# Mutating a helical minibinder against a GST N-terminal domain-containing protein

The binder studied here covers a mostly helical surface of a GST N-terminal domain-containing protein from Gammaproteobacteria. Nonpolar side chains cluster at one end of this surface, basic ones line its flank, and an exposed aromatic ring lies at the far end. The binder is a helical minibinder of 79 residues. All structures and outcomes below are computed, so even the most plausible effect on binding remains an unmeasured prediction.

Target sequence: MITLFQYQPAFGLPNASPFCMKVEVFLKMANLDYKTKVINDPSKAPNGKLPYISDENETIADSAFILQHLTNKHKIDLNQNISDRDLAIADAVVRMLEEHYYWSLVYSRWIDERYWPATKKSFFAGLPLPLRFIIPSVARGKVKTQIFQQGTSRHNADKIYQLGIDDINTASSILADNDFIAGSEPCVHDAAIYAFLANALHPEPNTPLKEHIKHKPNLVEYCERMRTRYFS

Starting binder sequence: GIKFKSEEEKAMFKYQLRNLKENLRENYEDEMEELKKDLRDTIKNTGDKEKIFELIEQIILLEAVYEFLMEIIDELLKQ

Predicted starting complex, target first:
Amino acid sequence: MITLFQYQPAFGLPNASPFCMKVEVFLKMANLDYKTKVINDPSKAPNGKLPYISDENETIADSAFILQHLTNKHKIDLNQNISDRDLAIADAVVRMLEEHYYWSLVYSRWIDERYWPATKKSFFAGLPLPLRFIIPSVARGKVKTQIFQQGTSRHNADKIYQLGIDDINTASSILADNDFIAGSEPCVHDAAIYAFLANALHPEPNTPLKEHIKHKPNLVEYCERMRTRYFS
Amino acid sequence: GIKFKSEEEKAMFKYQLRNLKENLRENYEDEMEELKKDLRDTIKNTGDKEKIFELIEQIILLEAVYEFLMEIIDELLKQ
């Protein structure tokens, strides 16, 4: 039995963490049976981060290693009839979204004053006082430190969003007229690509990232295809 | 007192404290305004005495916790 440990569902998404959502999309794509468990305090998680899984008696953390583990143990092949080149290009898009684009998404949710109230409400409204006062403040402070150390938050907001918009443009250009990132059939990399795009597109706040994706019809249609195929 | 291994570590600690201080102030103002709005609405719409008392207790608690945390943070920023 596979158990996916993740943050609470939020924003009308299976998960508000795109890394957690990536693992759940993969589980759906692989047609593996699983259950989910919400972890509100990741400090006790392996490596202090979510997601992680339990697969029988094995605990695996880090979304990339989780996918590798599931692929090997359960003999999953999601990349049939896709060239090595197309898989490599899709992998490069995943790395761009996970390592570069991600910080624009984090900024939009946690730092930008226009959208922080929606995040606070979505993640923390269920806490009683005084915890509802303290915990969001601490969490936001941790995120401010992470993005500052990474470097993205050292730019002004317009430049931060331009970085994310450029990444959205790149993803749109590579998807082109294809139904999925690597062609007419989904591949393993669609798990991450859908998770990251949906995490900007689906939530109610109309951030500059969401607004830009809405003007990329191929990305909007792609997210709807993935949602319909795996979450309907 | 707090001992740091480097000037970079000290600077990061103070950066984190300043962020926390600003976040606490902003969240305190939001929570306090919401409590006060709920109190006004409860008085106007229902007069529910148990709810009024509960909201007053929460306002007092929130202010006390806020003042305590800000004092601690200010002392830590002095080193």

The target's nonpolar patch comprises Leu129, Pro130, Phe133 and Ile134, and its basic residues are Lys120, Arg132, Arg140 and Lys144. The binder's first helix runs from target Phe148, past Ser137, to this patch, where the second helix joins it. Each step mutates the best design so far, called the parent. All mutations are in the binder.

## Step 1: L62N

L62N, in the second helix, ranks higher than the starting design. Leu62 touches only target Phe133, whereas Asn62 also meets Leu129 and Pro130. Binder Leu24 gains contact with target Ile134 and a backbone hydrogen bond to Ser137, while binder Asn27 loses its bonds to the backbone of target Arg132 and Phe133, and binder Val65 leaves Phe133. Asparagine is an unexpected partner for a nonpolar patch, so its compact shape may be letting the helices settle differently. The variant becomes the parent.

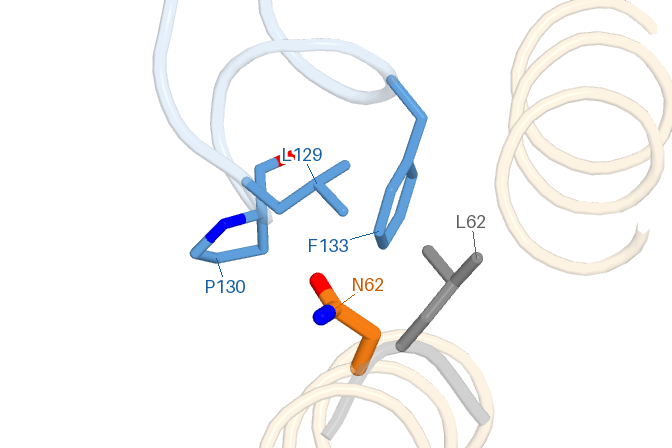
L62N beside target Leu129, Pro130 and Phe133, with the old side chain in gray, the new one in orange and target residues in blue. Each close-up shows one of several predicted models, with close polar atoms joined by dashes; the text goes by what most predictions agree on, which may be fewer bonds.

## Step 2: L24Y, E31L, V65I and Y66V

Together, L24Y, E31L, V65I and Y66V are computed to be strongly unfavorable, and the variant cannot be placed reliably on the target. In the parent, binder Leu24 nestles against target Phe133, Ile134 and Ser137, where tyrosine may be too large. Leucine at 31 cannot keep the salt bridge to target Arg132, and the other mutations reshape the side chains facing Pro130 and Phe133. The causes cannot be separated, and the parent stays.

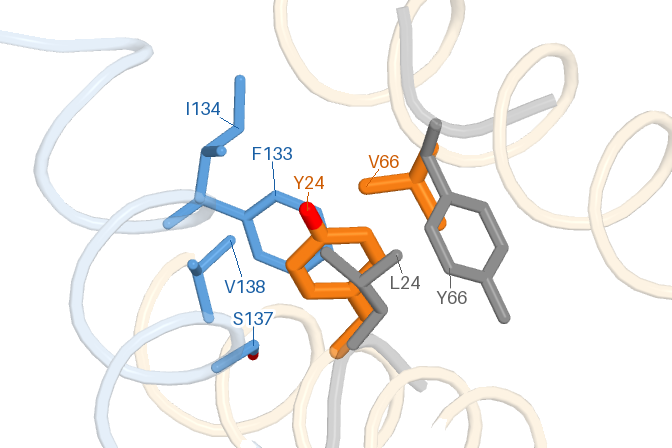
L24Y and Y66V with target Phe133, Ile134, Ser137 and Val138.

## Step 3: V65M

V65M ranks lower and is discarded. Binder Val65 rests on target Pro130, and methionine extends that contact to Phe133 and Ile134. The wider contact does not explain the loss, although a long, flexible side chain may cost more to hold in place than it returns.

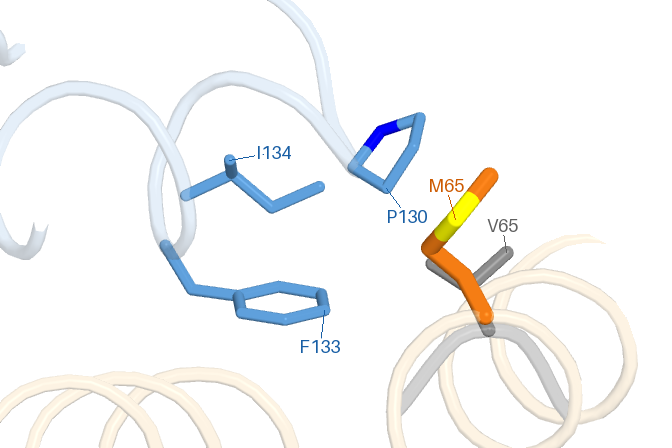
V65M near target Pro130, Phe133 and Ile134.

## Step 4: L24M, N27H, Y28Q and L35R

The variant carrying L24M, N27H, Y28Q and L35R ranks far lower, with no dependable binding mode. Binder Tyr28 and Leu35, which cover target Phe133 and Leu129, give way to polar residues. Leu24 changes shape, and histidine may not reproduce the hydrogen bonds from binder Asn27 to target Lys120 and Ser137. Any of these could contribute, and none is kept.

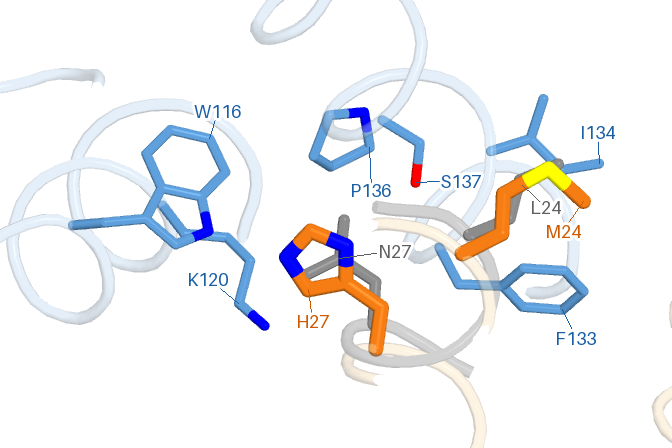
N27H and L24M, laid onto the parent's pose, near target Lys120, Phe133, Ile134 and Ser137.

## Step 5: N19D, L24P, N27Y and E31G

Combining N19D, L24P, N27Y and E31G is computed to be highly unfavorable and leaves the binder's position uncertain. Proline and glycine both tend to destabilize helices, and here they replace Leu24 and the partner of target Arg132. Tyrosine puts a large ring in Asn27's hydrogen-bonding site. Asp19 might suit neighboring target Lys144, but any benefit is hidden. The parent is retained.

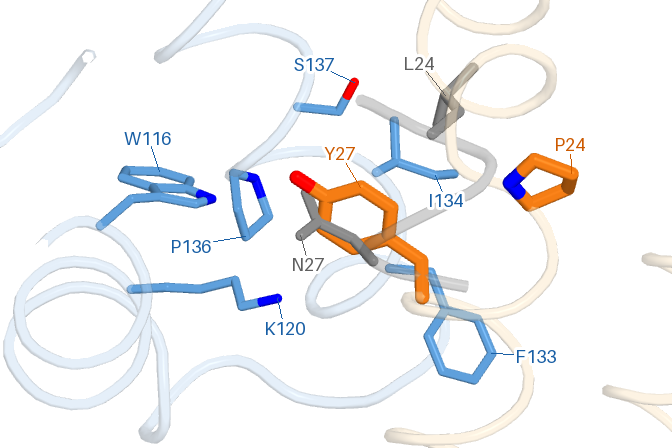
N27Y and L24P with target Trp116, Lys120, Phe133 and Ser137.

## Step 6: Y66M

With Y66M the ranking is essentially unchanged. Binder Tyr66 leans on target Phe133, which methionine only grazes. The aromatic contact from this position therefore seems to add little to predicted binding. With nothing gained, the parent keeps Tyr66.

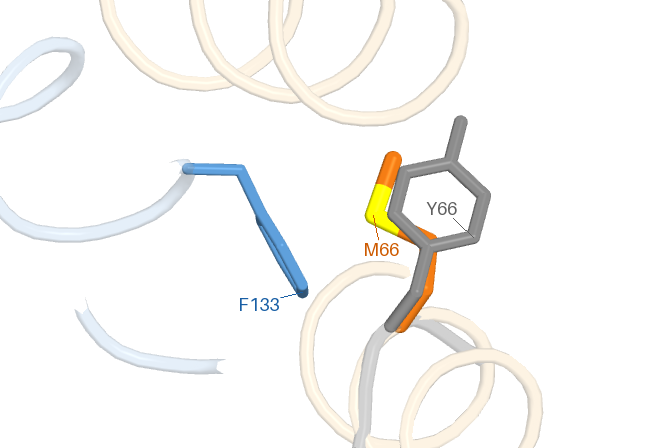
Y66M beside target Phe133.

## Step 7: N23S, L24F, N62W and L69V

N23S, L24F, N62W and L69V together rank much lower, and no trustworthy complex emerges. Serine is probably too short to keep binder Asn23's hydrogen bonds to target Arg140 and Lys144. The rings at 24 and 62 may crowd target Phe133 from both helices, while valine has less reach toward Ile134 than binder Leu69. The whole set is dropped.

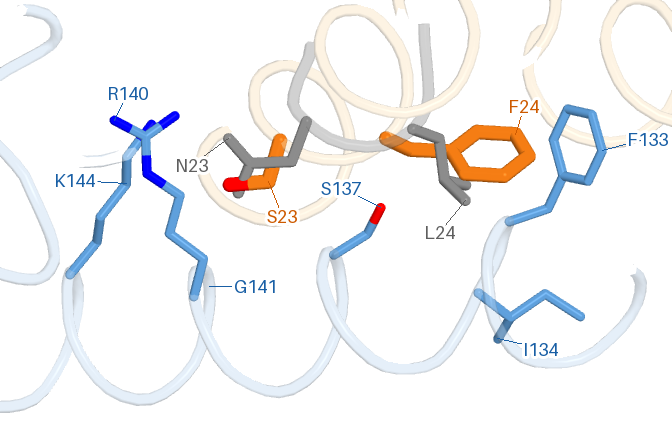
N23S and L24F near target Phe133, Ser137, Arg140 and Lys144.

## Step 8: N23E, L24Y, E26R and L35A

The set N23E, L24Y, E26R and L35A is computed to be very unfavorable, and its placement is unresolved. Glu23 could in principle complement the nearby basic residues, but Arg26 replaces a salt bridge to target Arg140 with a like charge. Alanine trims the contact with target Leu129, and position 24 again takes a ring. Because every variant that alters Leu24 has other mutations too, its role remains an inference. The parent stands.

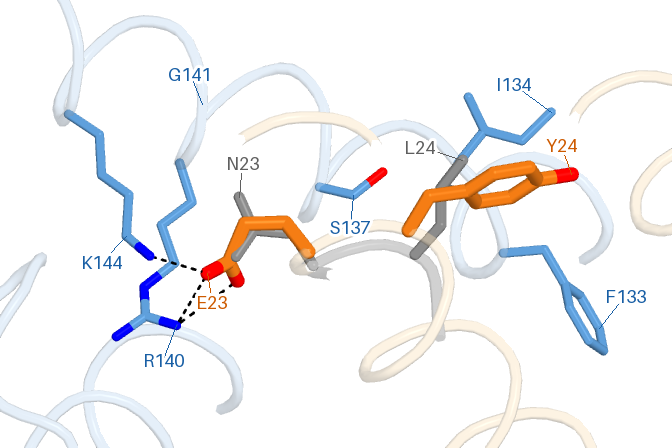
N23E and L24Y with target Phe133, Ser137, Arg140 and Lys144.

## Step 9: N23S and N62L

Pairing N23S with the reversion N62L ranks lower. Ser23 still touches target Ser137 but loses the hydrogen bonds to it, Arg140 and Lys144. Leu62 again meets only Phe133, and binder Leu24 withdraws from Ile134. Binder Met12 and Leu20 also lose contacts, while Asn19 gains a bond to target Thr145 and Asn27 recovers its bonds to the target backbone. Step 1 suggests that the reversion explains at least part of the decline. Neither mutation is adopted.

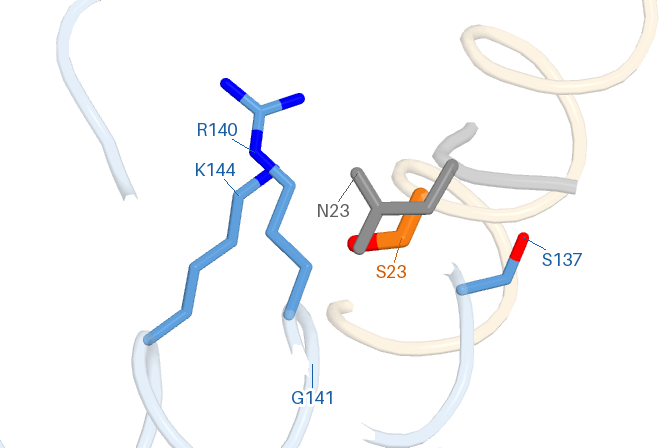
N23S near target Ser137, Arg140 and Lys144.

## Step 10: L20H

L20H alone is computed to be strongly unfavorable. Binder Leu20, in the first helix, lies against target Ser137 and Val138, whereas histidine leaves Ser137 and sits against Val138 and Gly141. A flat, polar ring presumably fits this spot less well than a branched aliphatic chain, and it forms no compensating hydrogen bond. Leu20 is kept.

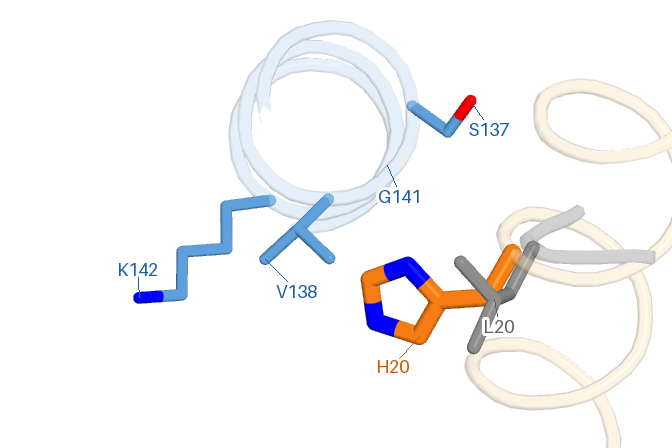
L20H beside target Ser137, Val138 and Gly141.

## Step 11: N62M and L69N

With N62M and L69N, the design ranks far lower and has no well-defined placement. Methionine lengthens the side chain facing target Leu129, Pro130 and Phe133, where compact asparagine has outranked leucine. Asn69 puts a polar amide in place of the leucine covering target Ile134. Either could disturb the seating of the second helix, and the parent remains.

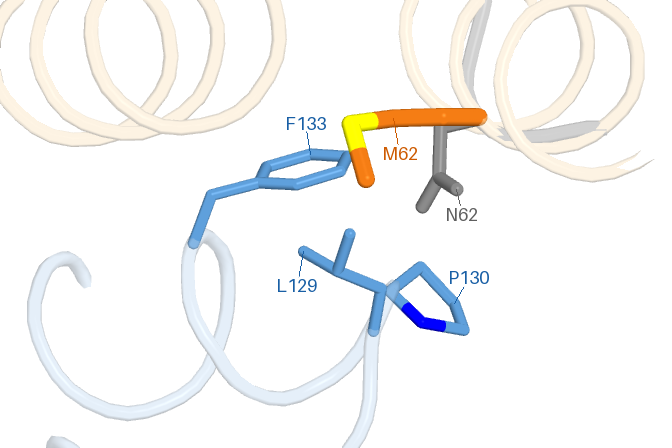
N62M, laid onto the parent's pose, with target Leu129, Pro130 and Phe133.

## Step 12: E9D, N23D, E54K and L61F

The combination of E9D, N23D, E54K and L61F is computed to be favorable and becomes the parent. Asp23 keeps the backbone hydrogen bond to target Ser137 and forms salt bridges with Arg140 and Lys144, where asparagine made neutral hydrogen bonds. Phe61 reaches target Pro130, which Leu61 does not steadily touch. Binder Gln16 gains a hydrogen bond to target Thr145, while binder Glu26 loses its bridge to Arg140. Positions 9 and 54 have no lasting target contact before or after. Charge pairing at 23 and the ring at 61 are plausible causes, but neither is tested alone.

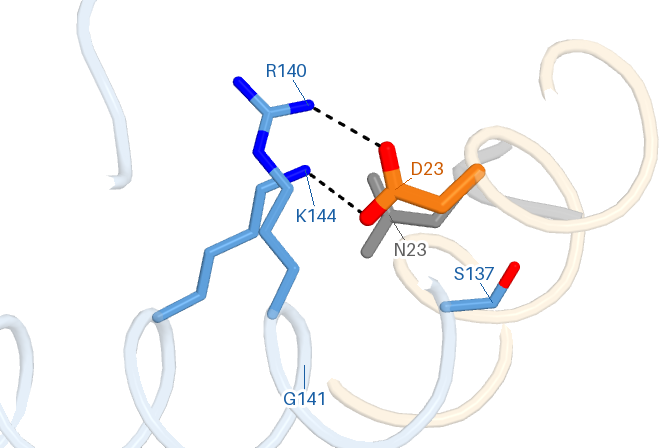
N23D with target Ser137, Arg140 and Lys144.

## Step 13: Y28R and E31Q

Y28R with E31Q ranks far below the new parent and is set aside. Arg28 still touches target Phe133, and Gln31 still meets Leu129 and Arg132, but the salt bridge from position 31 becomes a neutral hydrogen bond. A new bridge from binder Glu34 to target Arg132 evidently does not compensate. The pair removes an aromatic ring and shifts the binder's charge toward positive beside a basic surface, and either effect may matter.

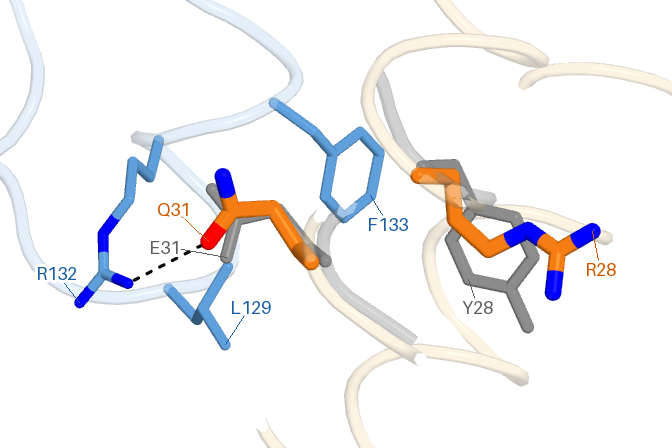
E31Q and Y28R near target Leu129, Arg132 and Phe133.

## Step 14: Y28W

Y28W is computed to be roughly neutral. Tryptophan preserves the contact with target Phe133, although binder Asn62 no longer touches that residue. Position 28 appears to accept a larger aromatic ring without profiting from it, so Tyr28 stays.

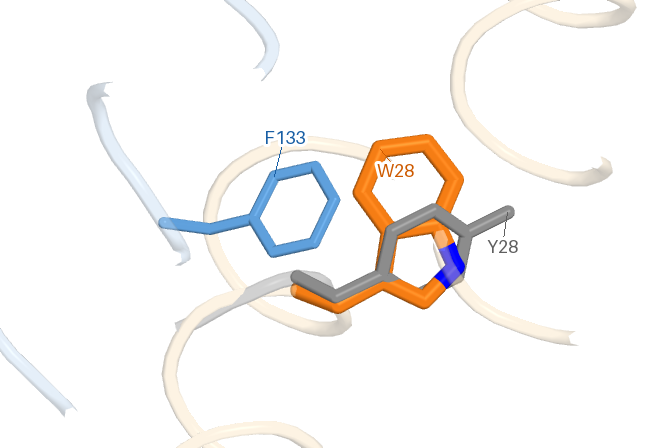
Y28W beside target Phe133.

## Step 15: Q58M and E75L

Q58M and E75L, both in the second helix, rank higher and are carried forward. In the parent, neither position touches the target consistently. Met58 now brushes target Leu129, and Leu75 makes no stable contact. So faint a change hardly explains the gain, which may instead arise within the binder and cannot be assigned to either mutation.

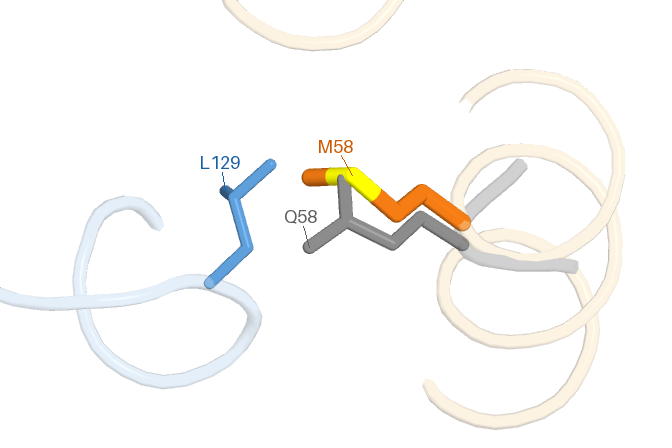
Q58M near target Leu129.

## Step 16: M12F and E31R

Introducing M12F and E31R is computed to be severely unfavorable, and the modelled complex becomes unreliable. Arginine at 31 turns the attraction to target Arg132 into a likely repulsion, consistent with the poor showing of the other variants lacking Glu31. Phenylalanine may also fit badly where flexible Met12 meets target Phe148 and Gln149. Both mutations are rejected.

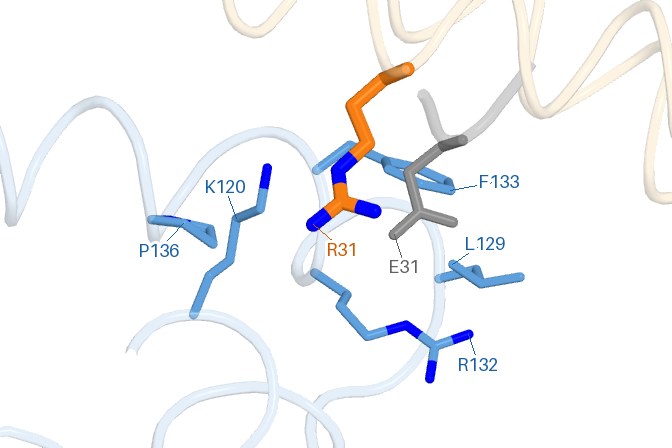
E31R with target Lys120, Leu129, Arg132 and Phe133.

## Step 17: L24F, L35F, V65F and Y66L

L24F, L35F, V65F and Y66L rank far lower as a group, with no settled position on the target. The new phenylalanines replace aliphatic residues facing target Leu129, Pro130, Phe133 and Ile134, and may overfill this region despite being nonpolar. Leu66 seems a less likely cause, since methionine is tolerated there. The parent is unchanged.

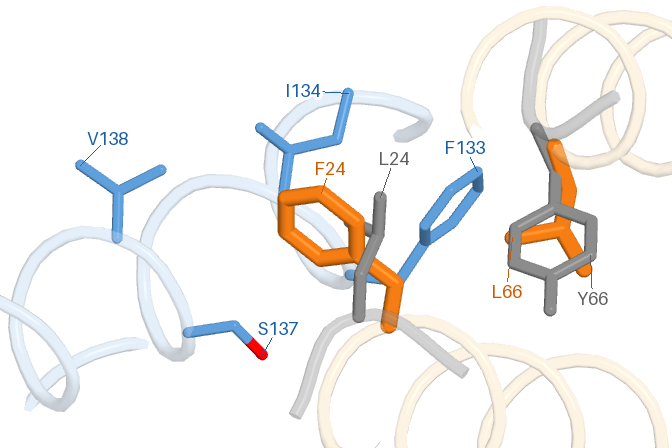
L24F and Y66L near target Phe133, Ile134, Ser137 and Val138.

## The final design and the target's preferences

The best design is the variant from step 15, carrying E9D, N23D, E54K, Q58M, L61F, L62N and E75L. It ranks far higher than the start, and its interface is predicted with confidence.

Final binder sequence: GIKFKSEEDKAMFKYQLRNLKEDLRENYEDEMEELKKDLRDTIKNTGDKEKIFKLIEMIIFNEAVYEFLMEIIDLLLKQ

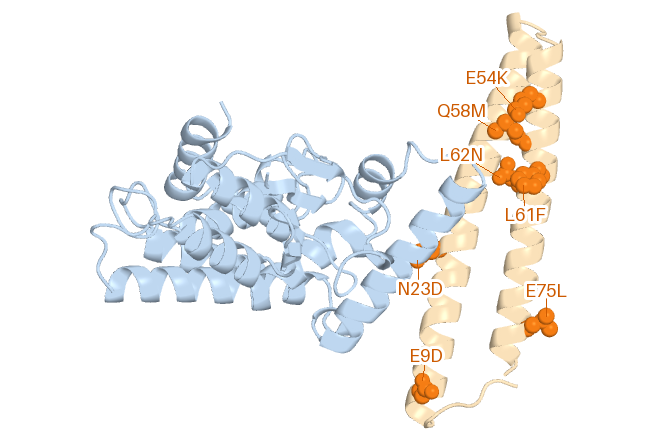
The final complex, with the target in pale blue, the binder in pale orange and side chains that differ from the start as orange spheres.

The predictions favor closely fitted side chains around the target's nonpolar patch. Single mutations support compact asparagine over leucine at binder position 62, valine over methionine at 65 and, beside target Val138, leucine over histidine at 20. Position 28 accepts tyrosine or tryptophan against target Phe133, and 66 tolerates methionine. Combined mutations suggest, less firmly, keeping leucine at 24, 35 and 69 and placing phenylalanine at 61, over target Pro130.

Along the basic flank, the favored design offers acidic and hydrogen-bonding partners. Binder Asp23 pairs with target Arg140 and Lys144, Glu31 with Arg132 and Asp30 with Lys120, while Asn27 bonds to Lys120 and Ser137. Binder Met12 and Tyr15 cover target Phe148 at the far end.

The predictions disfavor variants that crowd the patch with several large rings, put polar residues in place of the interface leucines at 20, 35 or 69, remove the negative charge facing Arg132, or insert helix breakers into the first helix.